# Fitting a Nanobody to an Acidic and Aromatic Surface of TsaE

A site that mixes carboxylates with aromatic and aliphatic side chains poses a chemical problem: a binder must cover the nonpolar patches without depriving the neighbouring charges of water or other partners. The target here, the tRNA threonylcarbamoyladenosine biosynthesis protein TsaE from unclassified Candidatus Gracilibacteria, presents such a site to a 112-residue nanobody.

Target sequence: MQKNEQIFEISDEKSLENIVPKLKKGDKIFFYGDLGAGKTTFIRAILRKFFDDEKIIVRSPTYTYYQEYGDATHGKVFHFDLYRLDDLENFYLIGGDEIIQNSESIALIEWPEILGDSVQPTKKIFISYDENSGKRIFRIEENQ

Starting nanobody: EVQLVESGGGLVQAGGSLRLSCVASGITLGNSYQAWYRQPPGNERDWVATIIGGEERYADSVKGRFTVSRDNAKNTLYLQMNSLEPEDTATYYCWDAMRNIWGQGTLVTVSS

A model of the two together, with the target as the first chain:
Amino acid sequence: MQKNEQIFEISDEKSLENIVPKLKKGDKIFFYGDLGAGKTTFIRAILRKFFDDEKIIVRSPTYTYYQEYGDATHGKVFHFDLYRLDDLENFYLIGGDEIIQNSESIALIEWPEILGDSVQPTKKIFISYDENSGKRIFRIEENQ
Amino acid sequence: EVQLVESGGGLVQAGGSLRLSCVASGITLGNSYQAWYRQPPGNERDWVATIIGGEERYADSVKGRFTVSRDNAKNTLYLQMNSLEPEDTATYYCWDAMRNIWGQGTLVTVSS
């Protein structure tokens, strides 16, 4: 099995736009990171670049479970925060499986643990913060 | 060089208890992001519990019965499993999220 992986070190939040991945229809991207590592900040950069709109306001949808973004040109992207869900059945109850199974949908998923092996991501993004250097480390794995 | 090694699995009667250990080598667990998953026979892997910083999260099926903890002096992640039920039968895996490293698994069998 061949792993595709890129590693980036970022010390300036404005540089995030240089490393955001290109989104394509059907992408299911899982975000992992320690508390305060910058998952939602990176998702904001991704959405702003994809929709070409620097004014998009992005906050983690912790209490609403997901937020939909879209326009007529780019289609729809769903930002999930599954932190407060505690089983896969609740993910189904909020309509998550319909979104994931739609080949036209793009899903950006924070706290994907409850999905287990039931949802296979197209990308995994790992974000950590090095207190000594003040840099954030982004590791982007692509599934083949 | 980097490894997670689970131990503590075995055969236990329903209502019993087990404590699983996951010893890390080549990395320091610290206050980072670790989890337990389990794979029941013939099924997909399911999430059990996560510990990150000072917070613990649990799957609904194990809340109140299982406790995840970490001992940094021993570089070890634990899963205390109480009031075990036959449905808890599975291979249990520890996971270090930030490095995406899995242990080999330890089998827990709960008999009725």

All structures and binding outcomes here are computed rather than measured. Residues are numbered sequentially along each chain, not by an antibody convention.

## Round 1: A59Y

The predicted change in binding for A59Y is an increase over the starting design. In the binder's CDR2, A59 only grazes target D86. Tyrosine lies against target D86, D87 and I114, and hydrogen bonds to D87 and the backbone of L88. Its ring and hydroxyl plausibly suit this meeting of an acidic loop and a nonpolar patch. The edit is carried forward.

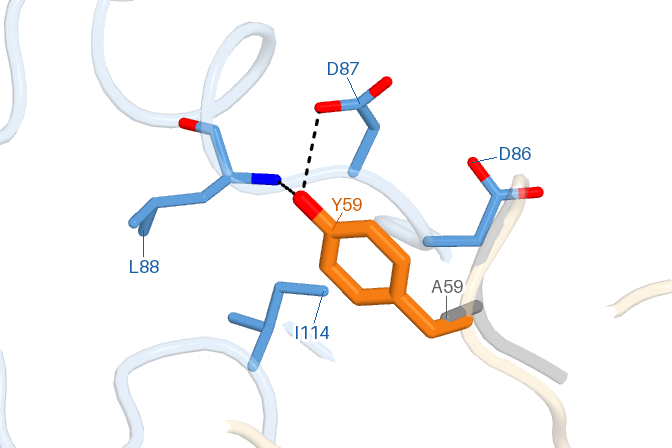
A59Y beside target D86, D87, L88 and I114, with the old side chain gray, the new one orange and target residues blue. Dashes in these pictures mark polar contacts in a single prediction; the text follows the consensus of the predictions, so the two can differ.

## Round 2: Y59Q

The Y59Q mutant is expected to bind less avidly than the running best. Glutamine only brushes target D86 and D87, losing the tyrosine's hydrogen bonds and its packing against target I114. A flexible polar group seems a poor substitute for a hydroxyl held on a rigid ring.

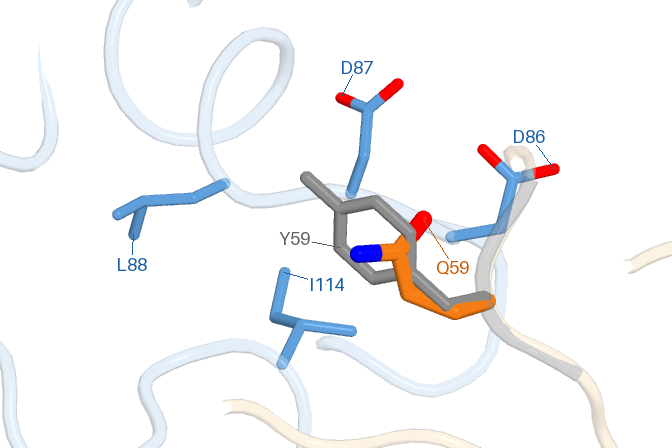
Y59Q with target D86, D87, L88 and I114.

## Round 3: Y33N

If Y33N is tested, it is predicted to come out far behind the running best. In the binder's CDR1, Y33 rests against target Y32, G33 and E113 and hydrogen bonds to E113. The asparagine variant cannot be placed reliably on the target, so its contacts offer no explanation.

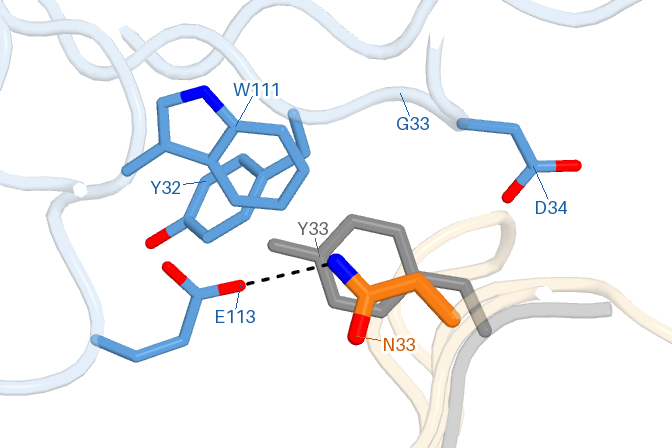
Y33N with target Y32, G33, W111 and E113.

## Round 4: Y33H

For Y33H, the computed change in binding is a decrease. Histidine keeps a hydrogen bond to target E113 but leans on target W111 instead of Y32 and G33. Binder S32 and M98 gain contacts, while binder R57 loses its salt bridge to target E113 and binder R45 its packing against target D117. The smaller ring appears to replace tyrosine only in part.

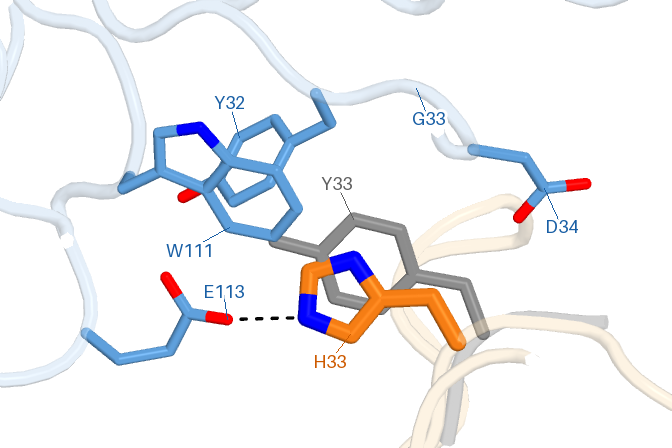
Y33H with target Y32, G33, W111 and E113.

## Round 5: Y33E

The Y33E mutant is predicted to bind far less avidly than the running best. The ring's packing and hydrogen bond disappear, and a carboxylate now sits near that of target E113. Binder M98 also loses contact with target Y32. Charge repulsion probably compounds the cost of removing the ring.

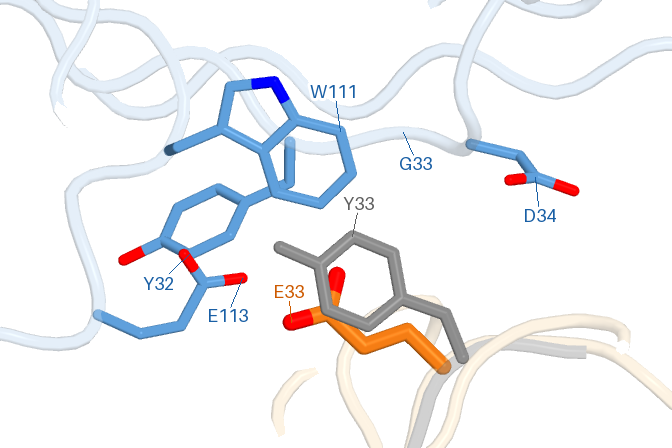
Y33E with target Y32, G33, W111 and E113.

## Round 6: Y59M

Put to the test, Y59M is expected to fall far behind the running best. Methionine scarcely reaches target D86 and reproduces neither the tyrosine's packing nor its hydrogen bonds to target D87 and L88. Hydrophobicity alone seems insufficient here.

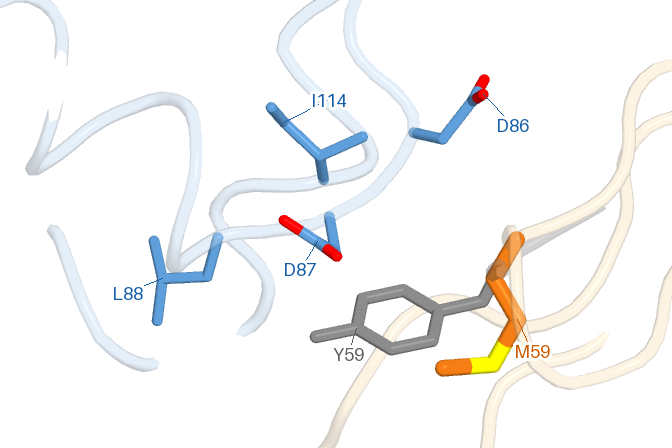
Y59M with target D86, D87, L88 and I114.

## Round 7: Y59K

Predicted binding decreases with Y59K. A positive charge might seem to suit target D86 and D87, but the lysine only skims them and forms no salt bridge. It gives up the tyrosine's contacts with little in return.

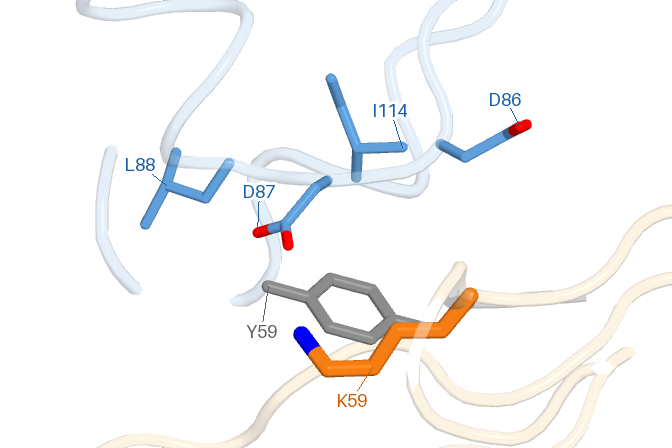
Y59K with target D86, D87, L88 and I114.

## Round 8: Y59H

As modelled, the Y59H mutant should bind less avidly than the running best. Histidine retains packing against target D87 but loses the tyrosine's other contacts, and a new hydrogen bond from binder S32 to target D34 does not make up the difference. A shorter ring without the hydroxyl apparently cannot span this patch, and Y59 stays.

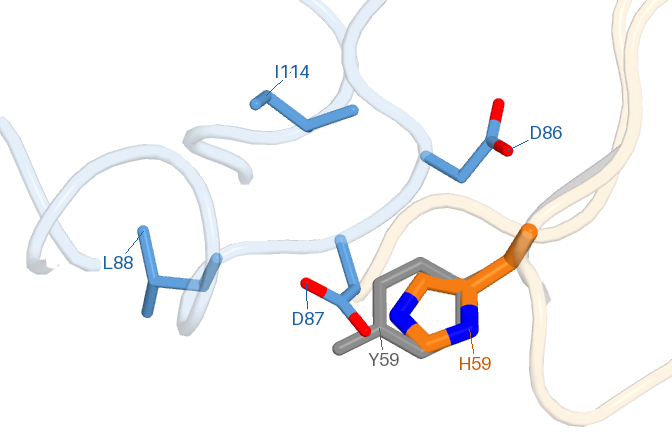
Y59H with target D86, D87, L88 and I114.

## Round 9: N100D

If N100D is tested, it is predicted to come out ahead of the running best. In the binder's CDR3, N100 lies against target F126 and hydrogen bonds to target E141. Aspartate, nearly the same shape, keeps the packing and forms a salt bridge with target K124.

That pairing seems to outweigh placing a negative charge near target E141, although other contacts also shift: binder M98 meets target I127, and binder E44 loses a hydrogen bond to target S118. The running best now carries A59Y/N100D.

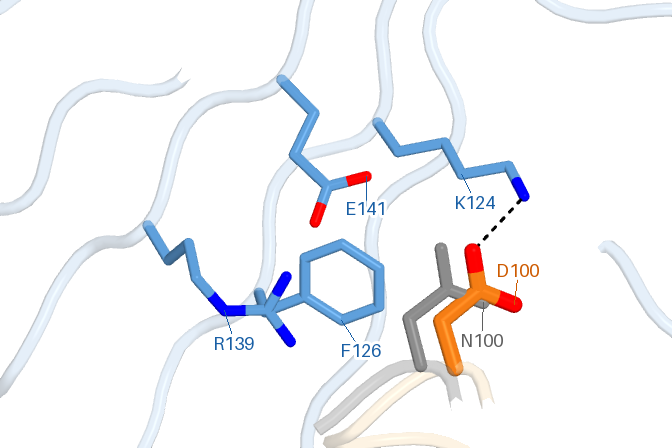
N100D with target K124, F126 and E141.

## Round 10: Y33R

The computed effect of Y33R is a large decrease in binding. Arginine keeps packing against target Y32 and W111, hydrogen bonds to the target G33 backbone and pairs with target E113. However, it approaches the positive target K39, and amid other rearrangements binder R57 loses its own salt bridge to E113. The new ion pair may merely displace an existing one, at the price of the aromatic ring.

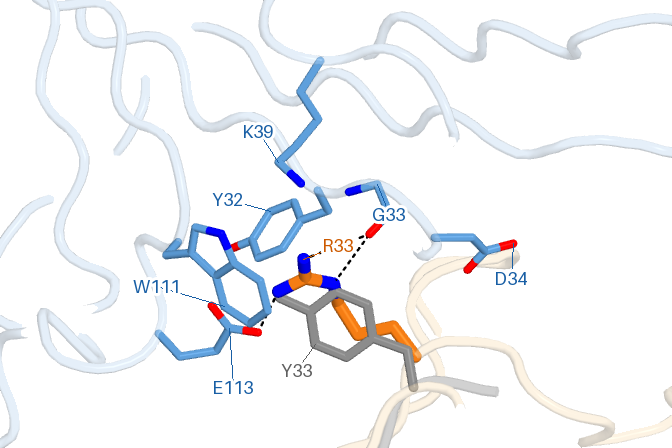
Y33R with target Y32, G33, K39, W111 and E113.

## Round 11: Y59M

The Y59M mutant, now made alongside D100, is expected to bind far less avidly than the running best. Tyrosine's contacts with target D86, D87, L88 and I114 shrink to a glancing touch on D86. The contacts do not explain why methionine fares even worse than glutamine or lysine did.

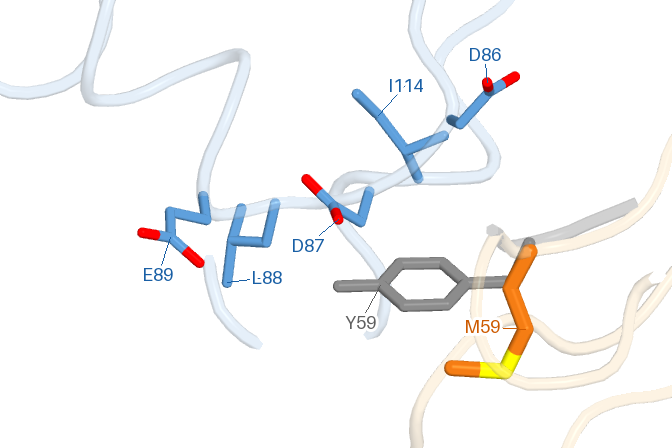
Y59M with target D86, D87, L88, E89 and I114.

## Round 12: A97I

In a test, A97I is predicted to finish ahead of the running best. In the binder's CDR3, A97 hardly meets target F126, whereas isoleucine settles against target Y32 and E113. Binder Y37 gains a hydrogen bond to the backbone of target E113, as binder T50 loses its bond to that residue. The branched side chain probably fills space that alanine leaves open. The edit joins A59Y/N100D in the running best.

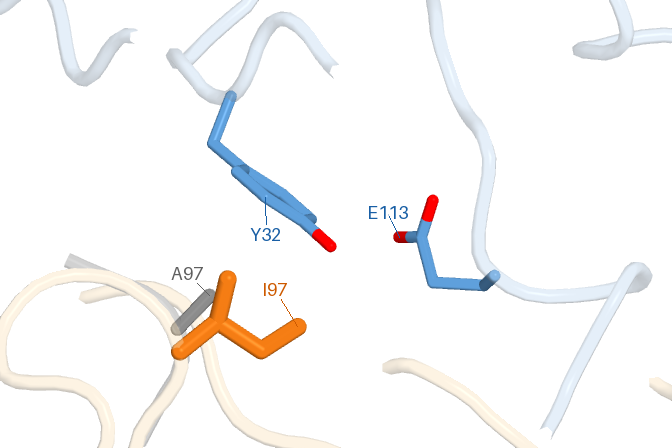
A97I with target Y32 and E113.

## Round 13: E55D

Predicted binding is essentially unchanged by E55D. In the binder's CDR2, E55 hydrogen bonds to target Y83, which the shorter aspartate only just reaches. That bond seems to be worth little, perhaps because water can replace it. The running best keeps E55.

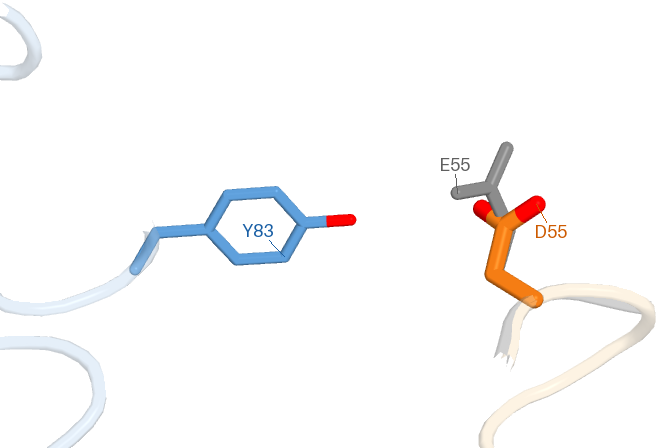
E55D with target Y83.

## Round 14: R57N

The R57N mutant is expected to bind less avidly than the running best. Arginine at this CDR2 position lies along target Y83, hydrogen bonds to its backbone and forms a salt bridge with target E113. Asparagine preserves only the packing, which suggests that arginine's reach and charge matter.

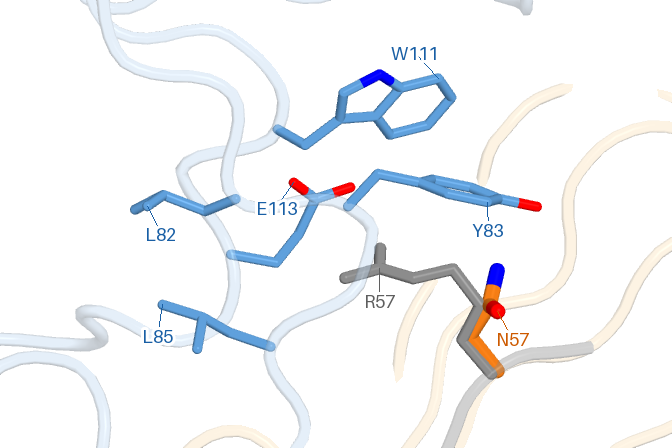
R57N with target Y83, L85, W111 and E113.

## Round 15: Y33R

If Y33R is tested with I97 in place, it is predicted to trail the running best by a wide margin. Arginine again bonds to the target G33 backbone and pairs with target E113, and binder R57 again loses its salt bridge. Packing against target Y32 is also lost. No close approach to target K39 appears this time, so that repulsion is unlikely to be the main cause.

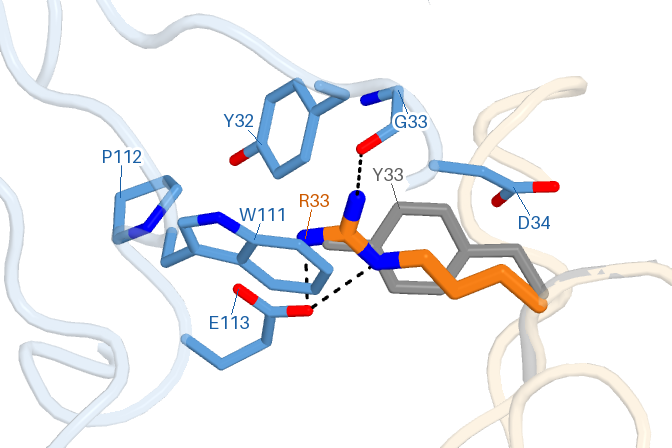
Y33R with target Y32, G33, W111 and E113.

## Round 16: I52L

For I52L, the modelled change in binding is negligible. Either isomer at this CDR2 position rests against target D34 and W111, so the location of the branch appears unimportant. The running best keeps I52.

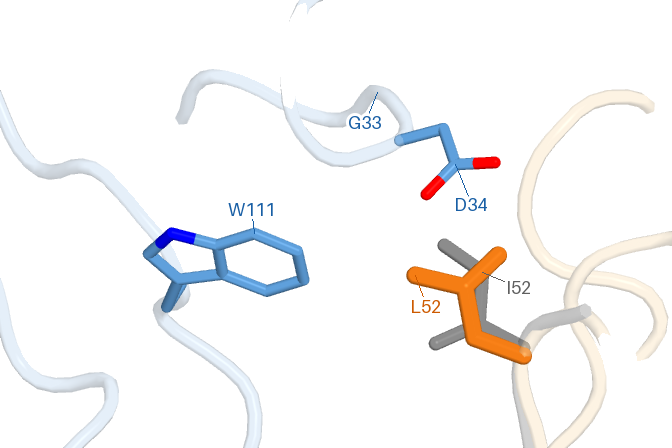
I52L with target G33, D34 and W111.

## Round 17: E55T

The E55T mutant is predicted to bind about as well as the running best. Threonine removes the charge and the hydrogen bond to target Y83, leaving only a faint contact. Together with E55D, this suggests that the position contributes little. The edit is not kept.

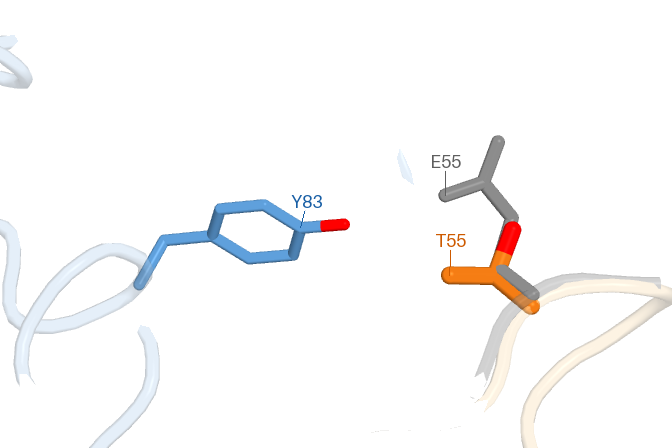
E55T with target Y83.

## Round 18: M98W

If M98W is tested, it is expected to come out behind the running best. In the binder's CDR3, M98 touches target Y32, G33 and F126. Tryptophan keeps F126 and the backbone hydrogen bond to target R139, but exchanges target Y32 and G33 for I127 and S128. Binder I97 gains contact with target F126, while binder Y33 loses target W111. The bulky indole may disturb packing that flexible methionine accommodates, and M98 stays.

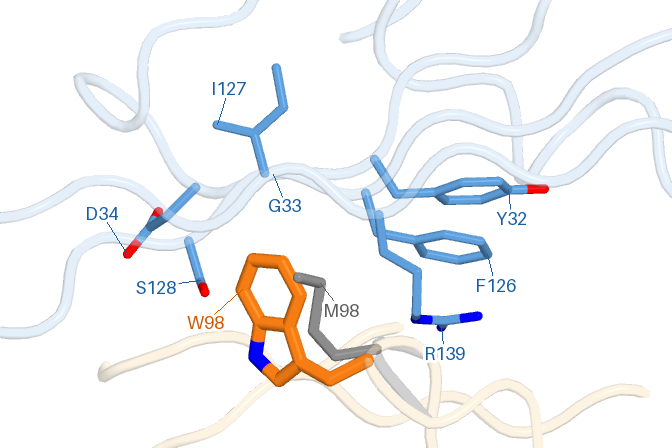
M98W with target Y32, G33, F126, I127, S128 and R139.

## The final design

The best design overall is A59Y/A97I/N100D. It is predicted to bind far better than the starting nanobody, and its interface is modelled with confidence.

Final sequence: EVQLVESGGGLVQAGGSLRLSCVASGITLGNSYQAWYRQPPGNERDWVATIIGGEERYYDSVKGRFTVSRDNAKNTLYLQMNSLEPEDTATYYCWDIMRDIWGQGTLVTVSS

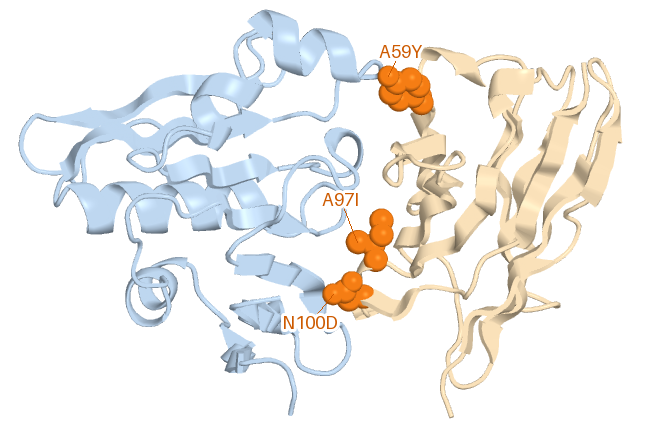
The whole final complex, with the target pale blue, the binder pale orange and side chains that differ from the start as orange spheres.

## What this target wants from a binder

The predictions favor tyrosine at binder positions 33 and 59, where ring packing combines with hydrogen bonding to a carboxylate. Y33 covers target Y32, G33 and W111 while bonding to E113, and Y59 spans from target D86 and D87 to L88 and I114. At binder position 57, they favor a long cation that reaches target E113.

In CDR3, they favor a branched nonpolar residue at 97 against target Y32, methionine over tryptophan at 98, and a carboxylate at 100, which pairs with target K3 and K124 in the final model. Binder position 52 tolerates leucine, and 55 tolerates aspartate or threonine. The framework also makes contacts, including salt bridges from binder R45 to target D117 and binder K63 to target D86, but no edit tests their worth.

The predictions argue against replacing either tyrosine with a smaller ring or a flexible chain, and against choosing a charge simply because the site is acidic. At binder position 33, an acid sits close to target E113, while arginine appears to compete for it with binder R57. An added charge seems to help when it reaches a free partner and preserves the packing already there.